# Design review: a nanobody against ribonuclease HII

The target is ribonuclease HII from Actinomycetota.

Target sequence: MDFSKYTIAEIKTMLDQAGASERARLVSRLGNDPRQGVQRIVTSYHNEIKRFEAEDMRQKELSKYERAIHKQGFTLVAGADEAGRGALAGPIVAAAVILPKNAKIHGLRDSKLLSAEQREDLYGKIVNVAVAWKAARIEHHQIDAHGIQWANLQSLERAILGLEPGPDYVLLDAFDIKTLEIPHLAIVKGDRLSLSIAAASVIAKVTRDRIMREYHKDYPAYGFDRHKGYGTQPHIRALEECGISPIHRTCFMPVAGYEQLGLM

Starting nanobody, numbered sequentially along the chain rather than by an antibody scheme: QVQLQESGGGLVQAGGSLRLSCTTSGFTSGIAADSWFRQAPGEEREFVGRILRAGNRTRYADSVKGRFTISRDNAKNTFYLQMNSLKTEDTAVYYCAAIGPNSLGFYWGQGTQVTVSS

The predicted pose of the binder on its target:
């Protein structure tokens, strides 16, 4: 095809309308076009292809635990993670997710590296493709009654055991559940190393953030819509000015200090 | 100190049956799943079947589903593979394997030969 009779705009339209393999062929043939506007378009598509291929490789590396486990004949591999363990207020939320074999969710990574908008978008993608998913929450008063370690393990176990179908292998972020009879592995920094755990981290984080935004409507003086109950400076200042709220974890410092002094 | 030992392999005619046994010892943290694998000459080791201790849930490879059954006798620290309606393509070395609750890797037996003649 002689491209010299086409405008830059026509060439861009041809590339935008082409399927992936046809686009690659057209971009290769356009590499010799002397026009700078055409070469900028060619470079833009080359860079897009490189970014897609890099993300595909990242997804493959992120799924290496799942692939190794699938090779051993396990097919219902769950990842599990929690959000809110260190917060001064509100519930702890755990999630468990079973992804299909060879799942790829471009953009999925440690939920802490994602914007709120990115997490919401990925939440939608995860729940759409998951074989099963479940979230479980343990409230602040149960955390006060039984401790944070119990609440963490209870929320994780409830999320895992609530999956339908049930998993045949479970990947856990950091914290082992010694009483869990399903084959499992606790992975330090598992949300960075496992696709299934990363998916669970997003589900847990989004679920908990939604809960804390609702609590902000009930207790607007604290800023729960921004800090989600974590001990940021604005949260500490609000505790000093307003005292504790009904959803604060009274067993946590500095909350326990304000309760003892009657700053409610 | 973990040991797995297969027994029950041998020669059988097509359409026949065999039962394999795997005796386990040395699992101080317990066993979460008991599995069978097989390897035909020149091929990679393939999954045959598994029983999860949680809920006694079983899973089988498509090639053996309906013909093979896994069972367990906890009093004897033994699990079994009952193989019925055997085909010549079932000829392989069969390995038992077991995995603990917080582990990525299986412990393996040495393997037992099963040969199905036409």

All structures and effects described here are computational predictions, and none has been measured in a laboratory.

## 1. N102G

Predicted affinity falls with N102G in CDR3. In the starting design, which serves as the first reference, N102 lies against target D176 and H184 and hydrogen-bonds to D176 and the backbone of A186. Glycine keeps only a glancing contact with H184. Losing the amide's polar contacts is the likely cost, and a more flexible loop may add to it. The reference is unchanged.

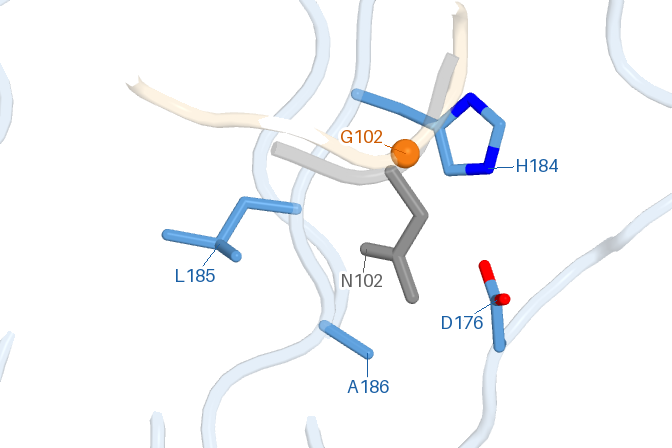
N102G near target D176, H184 and A186, with the old side chain in gray, the new one in orange and target residues in blue. The close-ups each come from a single predicted structure, whose polar contacts are dashed; the discussion ignores those that don't recur across predictions.

## 2. N102H

At the same position, N102H also lowers predicted affinity. Histidine hydrogen-bonds to target D176 and H184 and rests against K178 and H184, while binder R57 gains packing against target G166. However, the bond to the target A186 backbone disappears. The compact amide may fit this spot better than a ring, even one that finds polar partners. N102 stays.

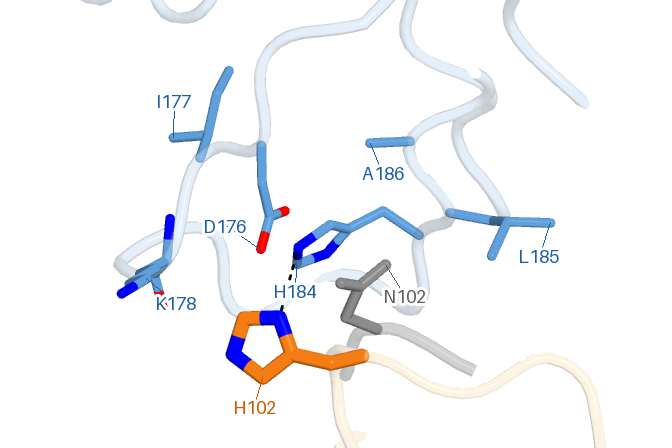
N102H beside target D176, K178, H184 and A186.

## 3. S103L

With S103L in CDR3, predicted affinity falls sharply. The reference's S103 uses its backbone to hydrogen-bond to target Y169 and to the backbone of H184. The mutant cannot be placed reliably on the target, so its contacts are unknown. Leucine has the same backbone groups, which suggests that its bulk prevents the close approach those bonds need. The mutation is dropped.

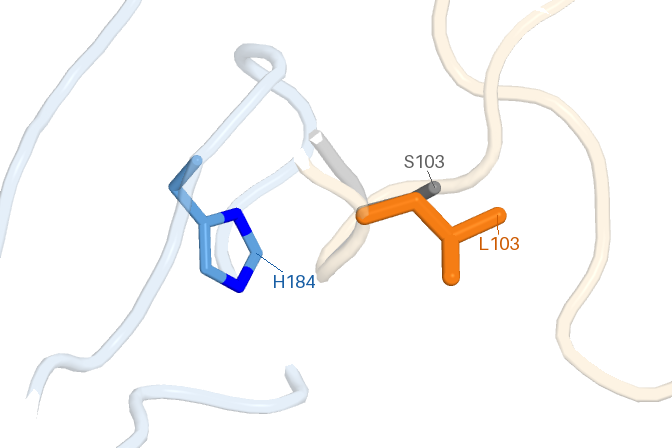
S103L next to target H184.

## 4. L52H+N102F

The pair L52H+N102F brings a large fall in predicted affinity. In the reference, CDR2 residue L52 sits against target D168 and P183, and N102 bonds to target D176 and A186. No dependable binding arrangement emerges for the variant. One mutation makes a packing side chain more polar and the other removes a hydrogen-bonding amide. This step cannot separate their effects, and neither is kept.

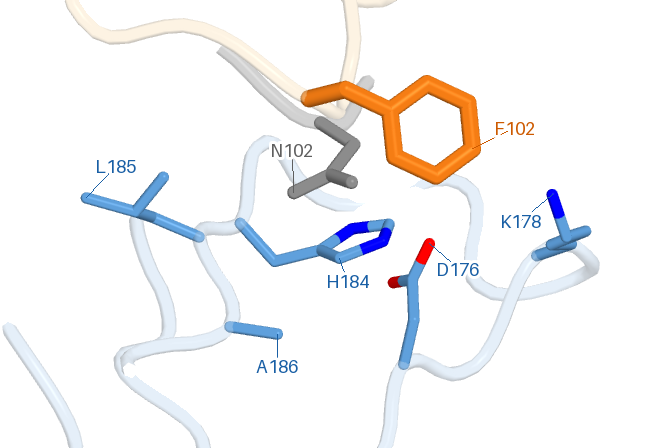
N102F with target D176, K178, H184 and A186.

## 5. S103F+F106L

Predicted affinity drops steeply for S103F+F106L, both in CDR3. Before the change, S103 makes its backbone bonds to target Y169 and H184, and F106 leans on target Q72 and F74. Afterwards, the nanobody's position is uncertain. Crowding at 103 would agree with step 3, but losing an aromatic partner for F74 could also matter. The reference stands.

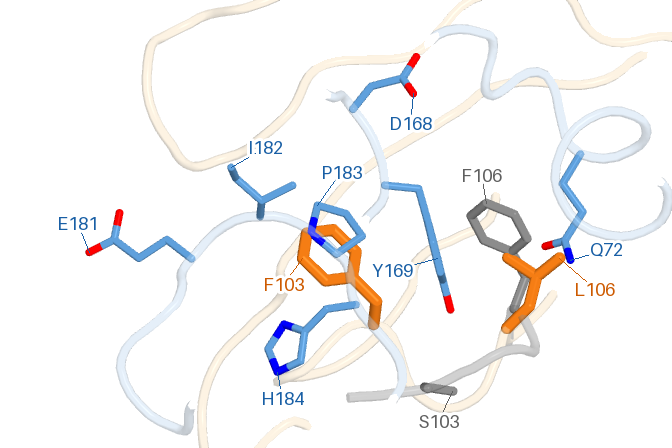
S103F+F106L laid onto the earlier design's pose, near target Q72, Y169, P183 and H184.

## 6. R57G+N102K

Combining R57G in CDR2 with N102K sends predicted affinity far below the reference. R57 originally hydrogen-bonds to the backbone of target G166 and P167, which glycine has no side chain to reach. Lysine replaces the short, neutral amide near target D176 with a long, positive side chain, not far from target K178. The variant has no trustworthy modelled complex, so either mutation could be responsible. Both are discarded.

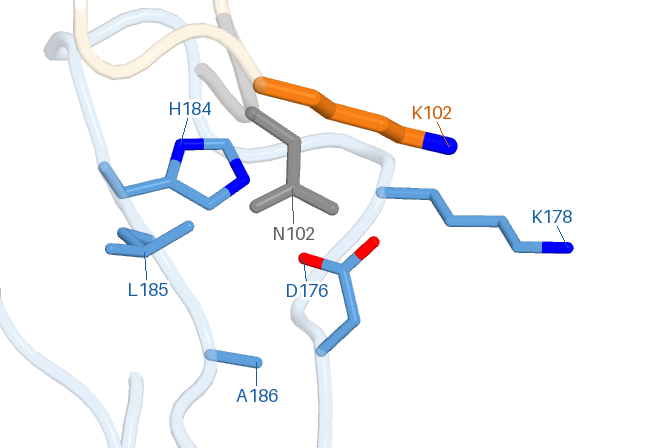
N102K among target D176, K178, H184 and A186.

## 7. R50T+P101H

Predicted affinity holds about level with R50T+P101H. In CDR2, R50 bonds to the backbone of target Q72 and G73 and lies against F74, whereas threonine makes no lasting contact. In CDR3, P101's backbone bonds to target H184 give way to histidine packing against E181 and H184.

Nearby contacts shift too. Binder A33 and I99 now meet target F74, and binder N102 trades packing against H184 for a backbone bond to it. Gains may be offsetting losses, so neither mutation can be assumed neutral alone. The starting design remains the reference.

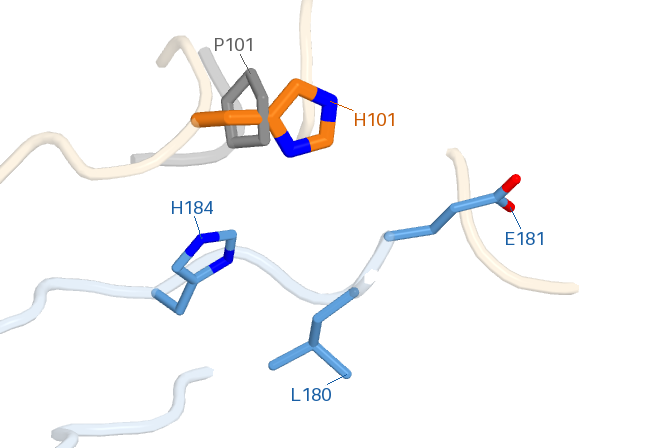
P101H alongside target L180, E181 and H184.

## 8. R59T

R59T in CDR2 raises predicted affinity. Arginine rests against target T75, while the shorter threonine has no persistent target contact. The contacts do not explain the gain, although a long, flexible, charged side chain may cost more to hold there than its packing returns. The R59T design becomes the reference.

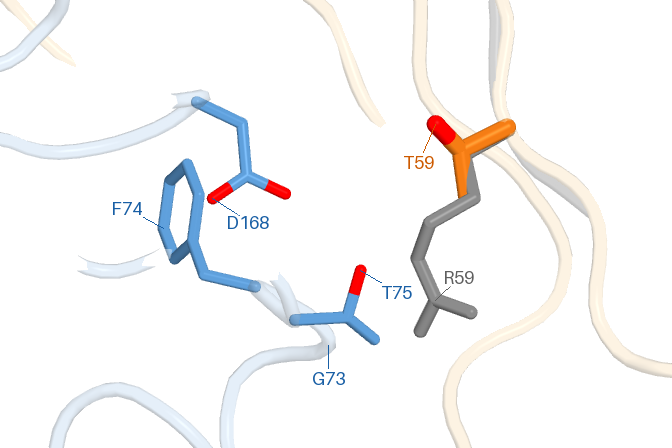
R59T near target G73, F74, T75 and D168.

## 9. N102F

Made alone on the new reference, N102F lowers predicted affinity. Asparagine bonds to target D176 and touches H184. Phenylalanine lies against K178 and H184 but cannot supply that bond, and binder A54 also loses its contact with target E181. Together with the glycine and histidine results, this suggests that both the size and the polarity of asparagine suit the site. N102 is retained.

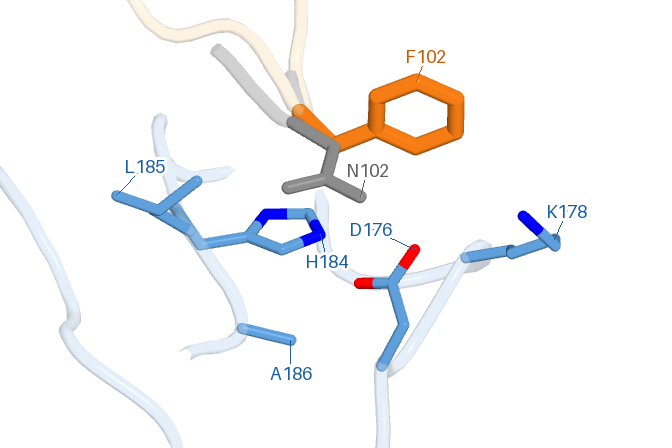
N102F beside target D176, K178 and H184.

## 10. L52G

A large fall in predicted affinity follows L52G. Leucine's packing against target D168 and P183 vanishes, and glycine puts nothing stable in its place. Binder I99 gains contact with target F74 and binder N102 bonds to the target A186 backbone, but these do not make up the difference. Nonpolar coverage of the P183 ring is probably an important part of the interface. The reference keeps L52.

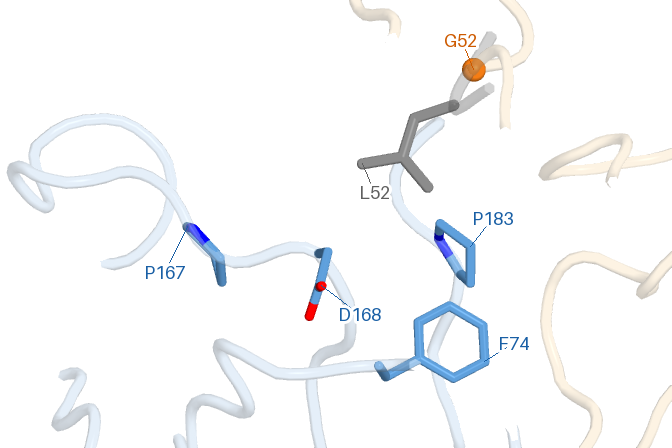
L52G with target F74, P167, D168 and P183.

## 11. A32S

Predicted affinity rises with A32S in CDR1. Serine sits against target P183 just as alanine does, with no new hydrogen bond of its own to the target.

The differences lie elsewhere. Binder A54 reaches target I182, and binder N102 bonds to the backbones of target H184 and A186 while giving up its packing against H184. Binder P101 loses its bonds to H184. The benefit may come from a small resettling of the loops. A32S joins R59T in the reference.

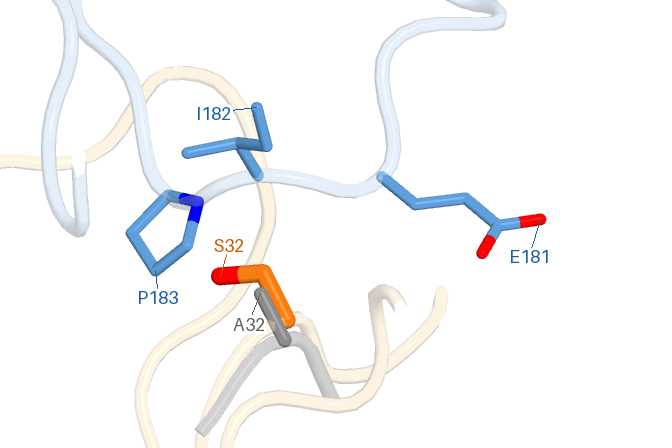
A32S next to target E181, I182 and P183.

## 12. A33D+R50L

With A33D+R50L, predicted affinity falls a long way. A33 in CDR1 only grazes target P183, while R50 bonds to the backbone of target Q72 and G73 and contacts F74. The variant yields no reliable placement.

Step 7 shows that R50 can be lost without a net penalty in another setting, so its bonds alone may not explain this result. An aspartate buried near P183 or a poorly fitting leucine could each contribute. Neither mutation is carried forward.

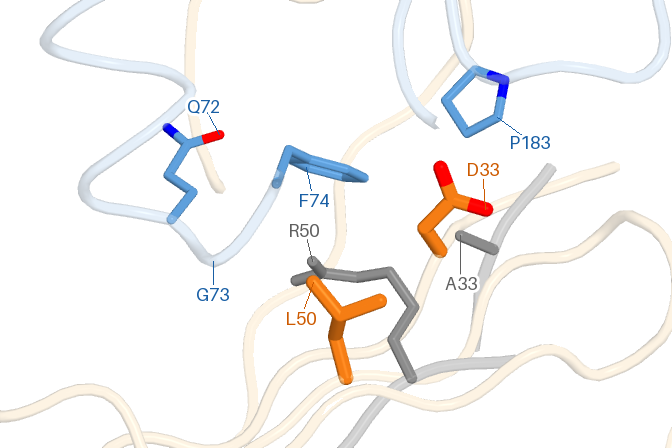
A33D+R50L near target Q72, G73, F74 and P183.

## 13. L104I

L104I in CDR3 leaves predicted affinity essentially unchanged. Both residues touch target I69 and hydrogen-bond through their backbone to Q72, and isoleucine adds contact with L185. Meanwhile, the bonds from binder R50 to target G73 and from binder N102 to target D176 are lost. This hydrophobic patch appears to accept either branching pattern. L104 stays in the reference.

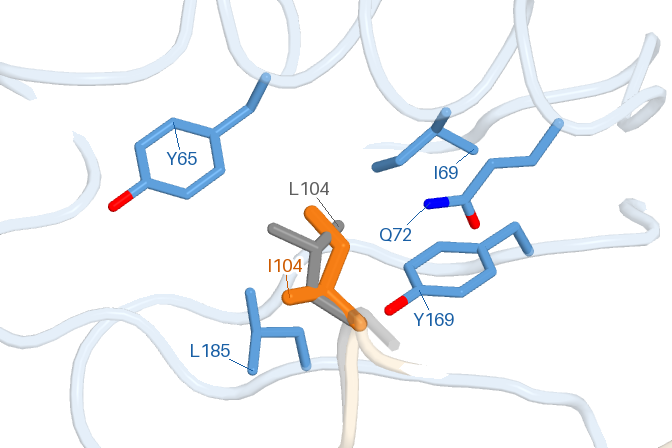
L104I among target Y65, I69, Q72, Y169 and L185.

## 14. P101R+S103T

Predicted affinity rises for P101R+S103T. Proline only brushes target H184 in the reference, whereas arginine lies along E181 and H184 and hydrogen-bonds to the backbone of K178. Its positive charge may also suit the acidic E181. Threonine preserves serine's backbone bonds to target Y169 and H184, so a small branched side chain seems to fit.

Binder I99 gains contact with target F74, while A54 loses its contact with target I182 and N102 its bond to target D176. Neither mutation is tested alone, so the credit belongs to the pair, and both are kept.

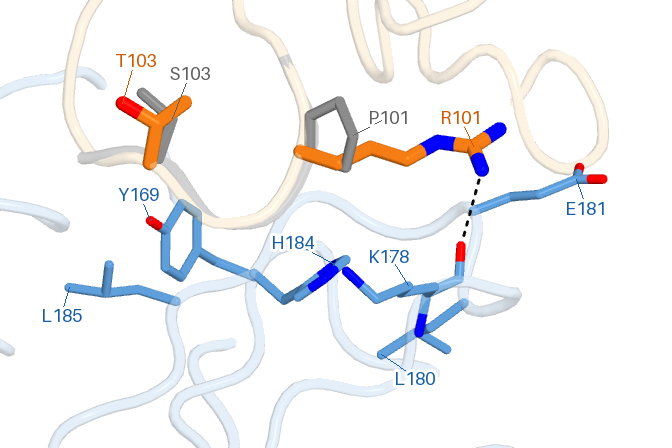
P101R+S103T with target Y169, K178, E181 and H184.

## The resulting design

The best design carries A32S+R59T+P101R+S103T. Its predicted affinity is far above that of the starting nanobody, and its interface is modelled with confidence.

Final sequence: QVQLQESGGGLVQAGGSLRLSCTTSGFTSGISADSWFRQAPGEEREFVGRILRAGNRTTYADSVKGRFTISRDNAKNTFYLQMNSLKTEDTAVYYCAAIGRNTLGFYWGQGTQVTVSS

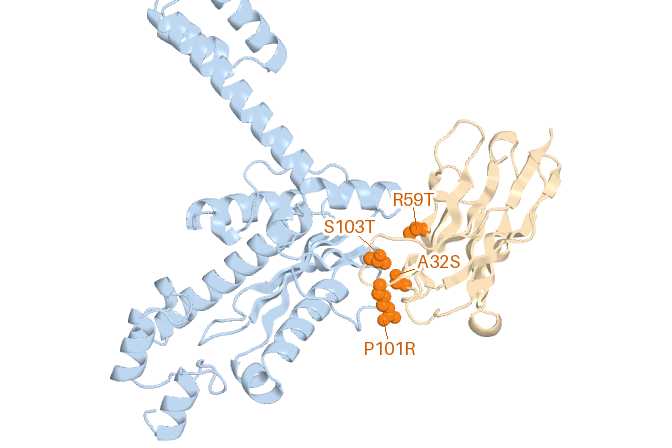
The whole final complex, with the target in pale blue, the binder in pale orange and side chains that differ from the start as orange spheres.

## What this target wants from a binder

The predictions favor a CDR3 that pairs its backbone with the target strand at H184, through binder positions 102 and 103. Asparagine is preferred at 102, near target D176 and A186, and position 103 suits a small serine or threonine. Arginine at 101, reaching target K178 and E181, is favored together with T103.

Nonpolar packing surrounds this pairing. Binder L52 covers target P183, leucine or isoleucine at 104 meets target I69 and L185, and binder I99 and F106 contact target F74. Framework F37 and F47 rest against target Q72, though neither is varied. Binder R50 and R57 supply hydrogen bonds to the target backbone, but their individual value is not isolated. Small polar residues do well at 32 and 59, where serine and threonine are favored.

The predictions argue against glycine at 52, against glycine, histidine or phenylalanine at 102, and against bulky side chains at 103. L52H, R57G, N102K, F106L, A33D and R50L appear only in strongly disfavored pairs, so they merit caution although their separate effects are unknown.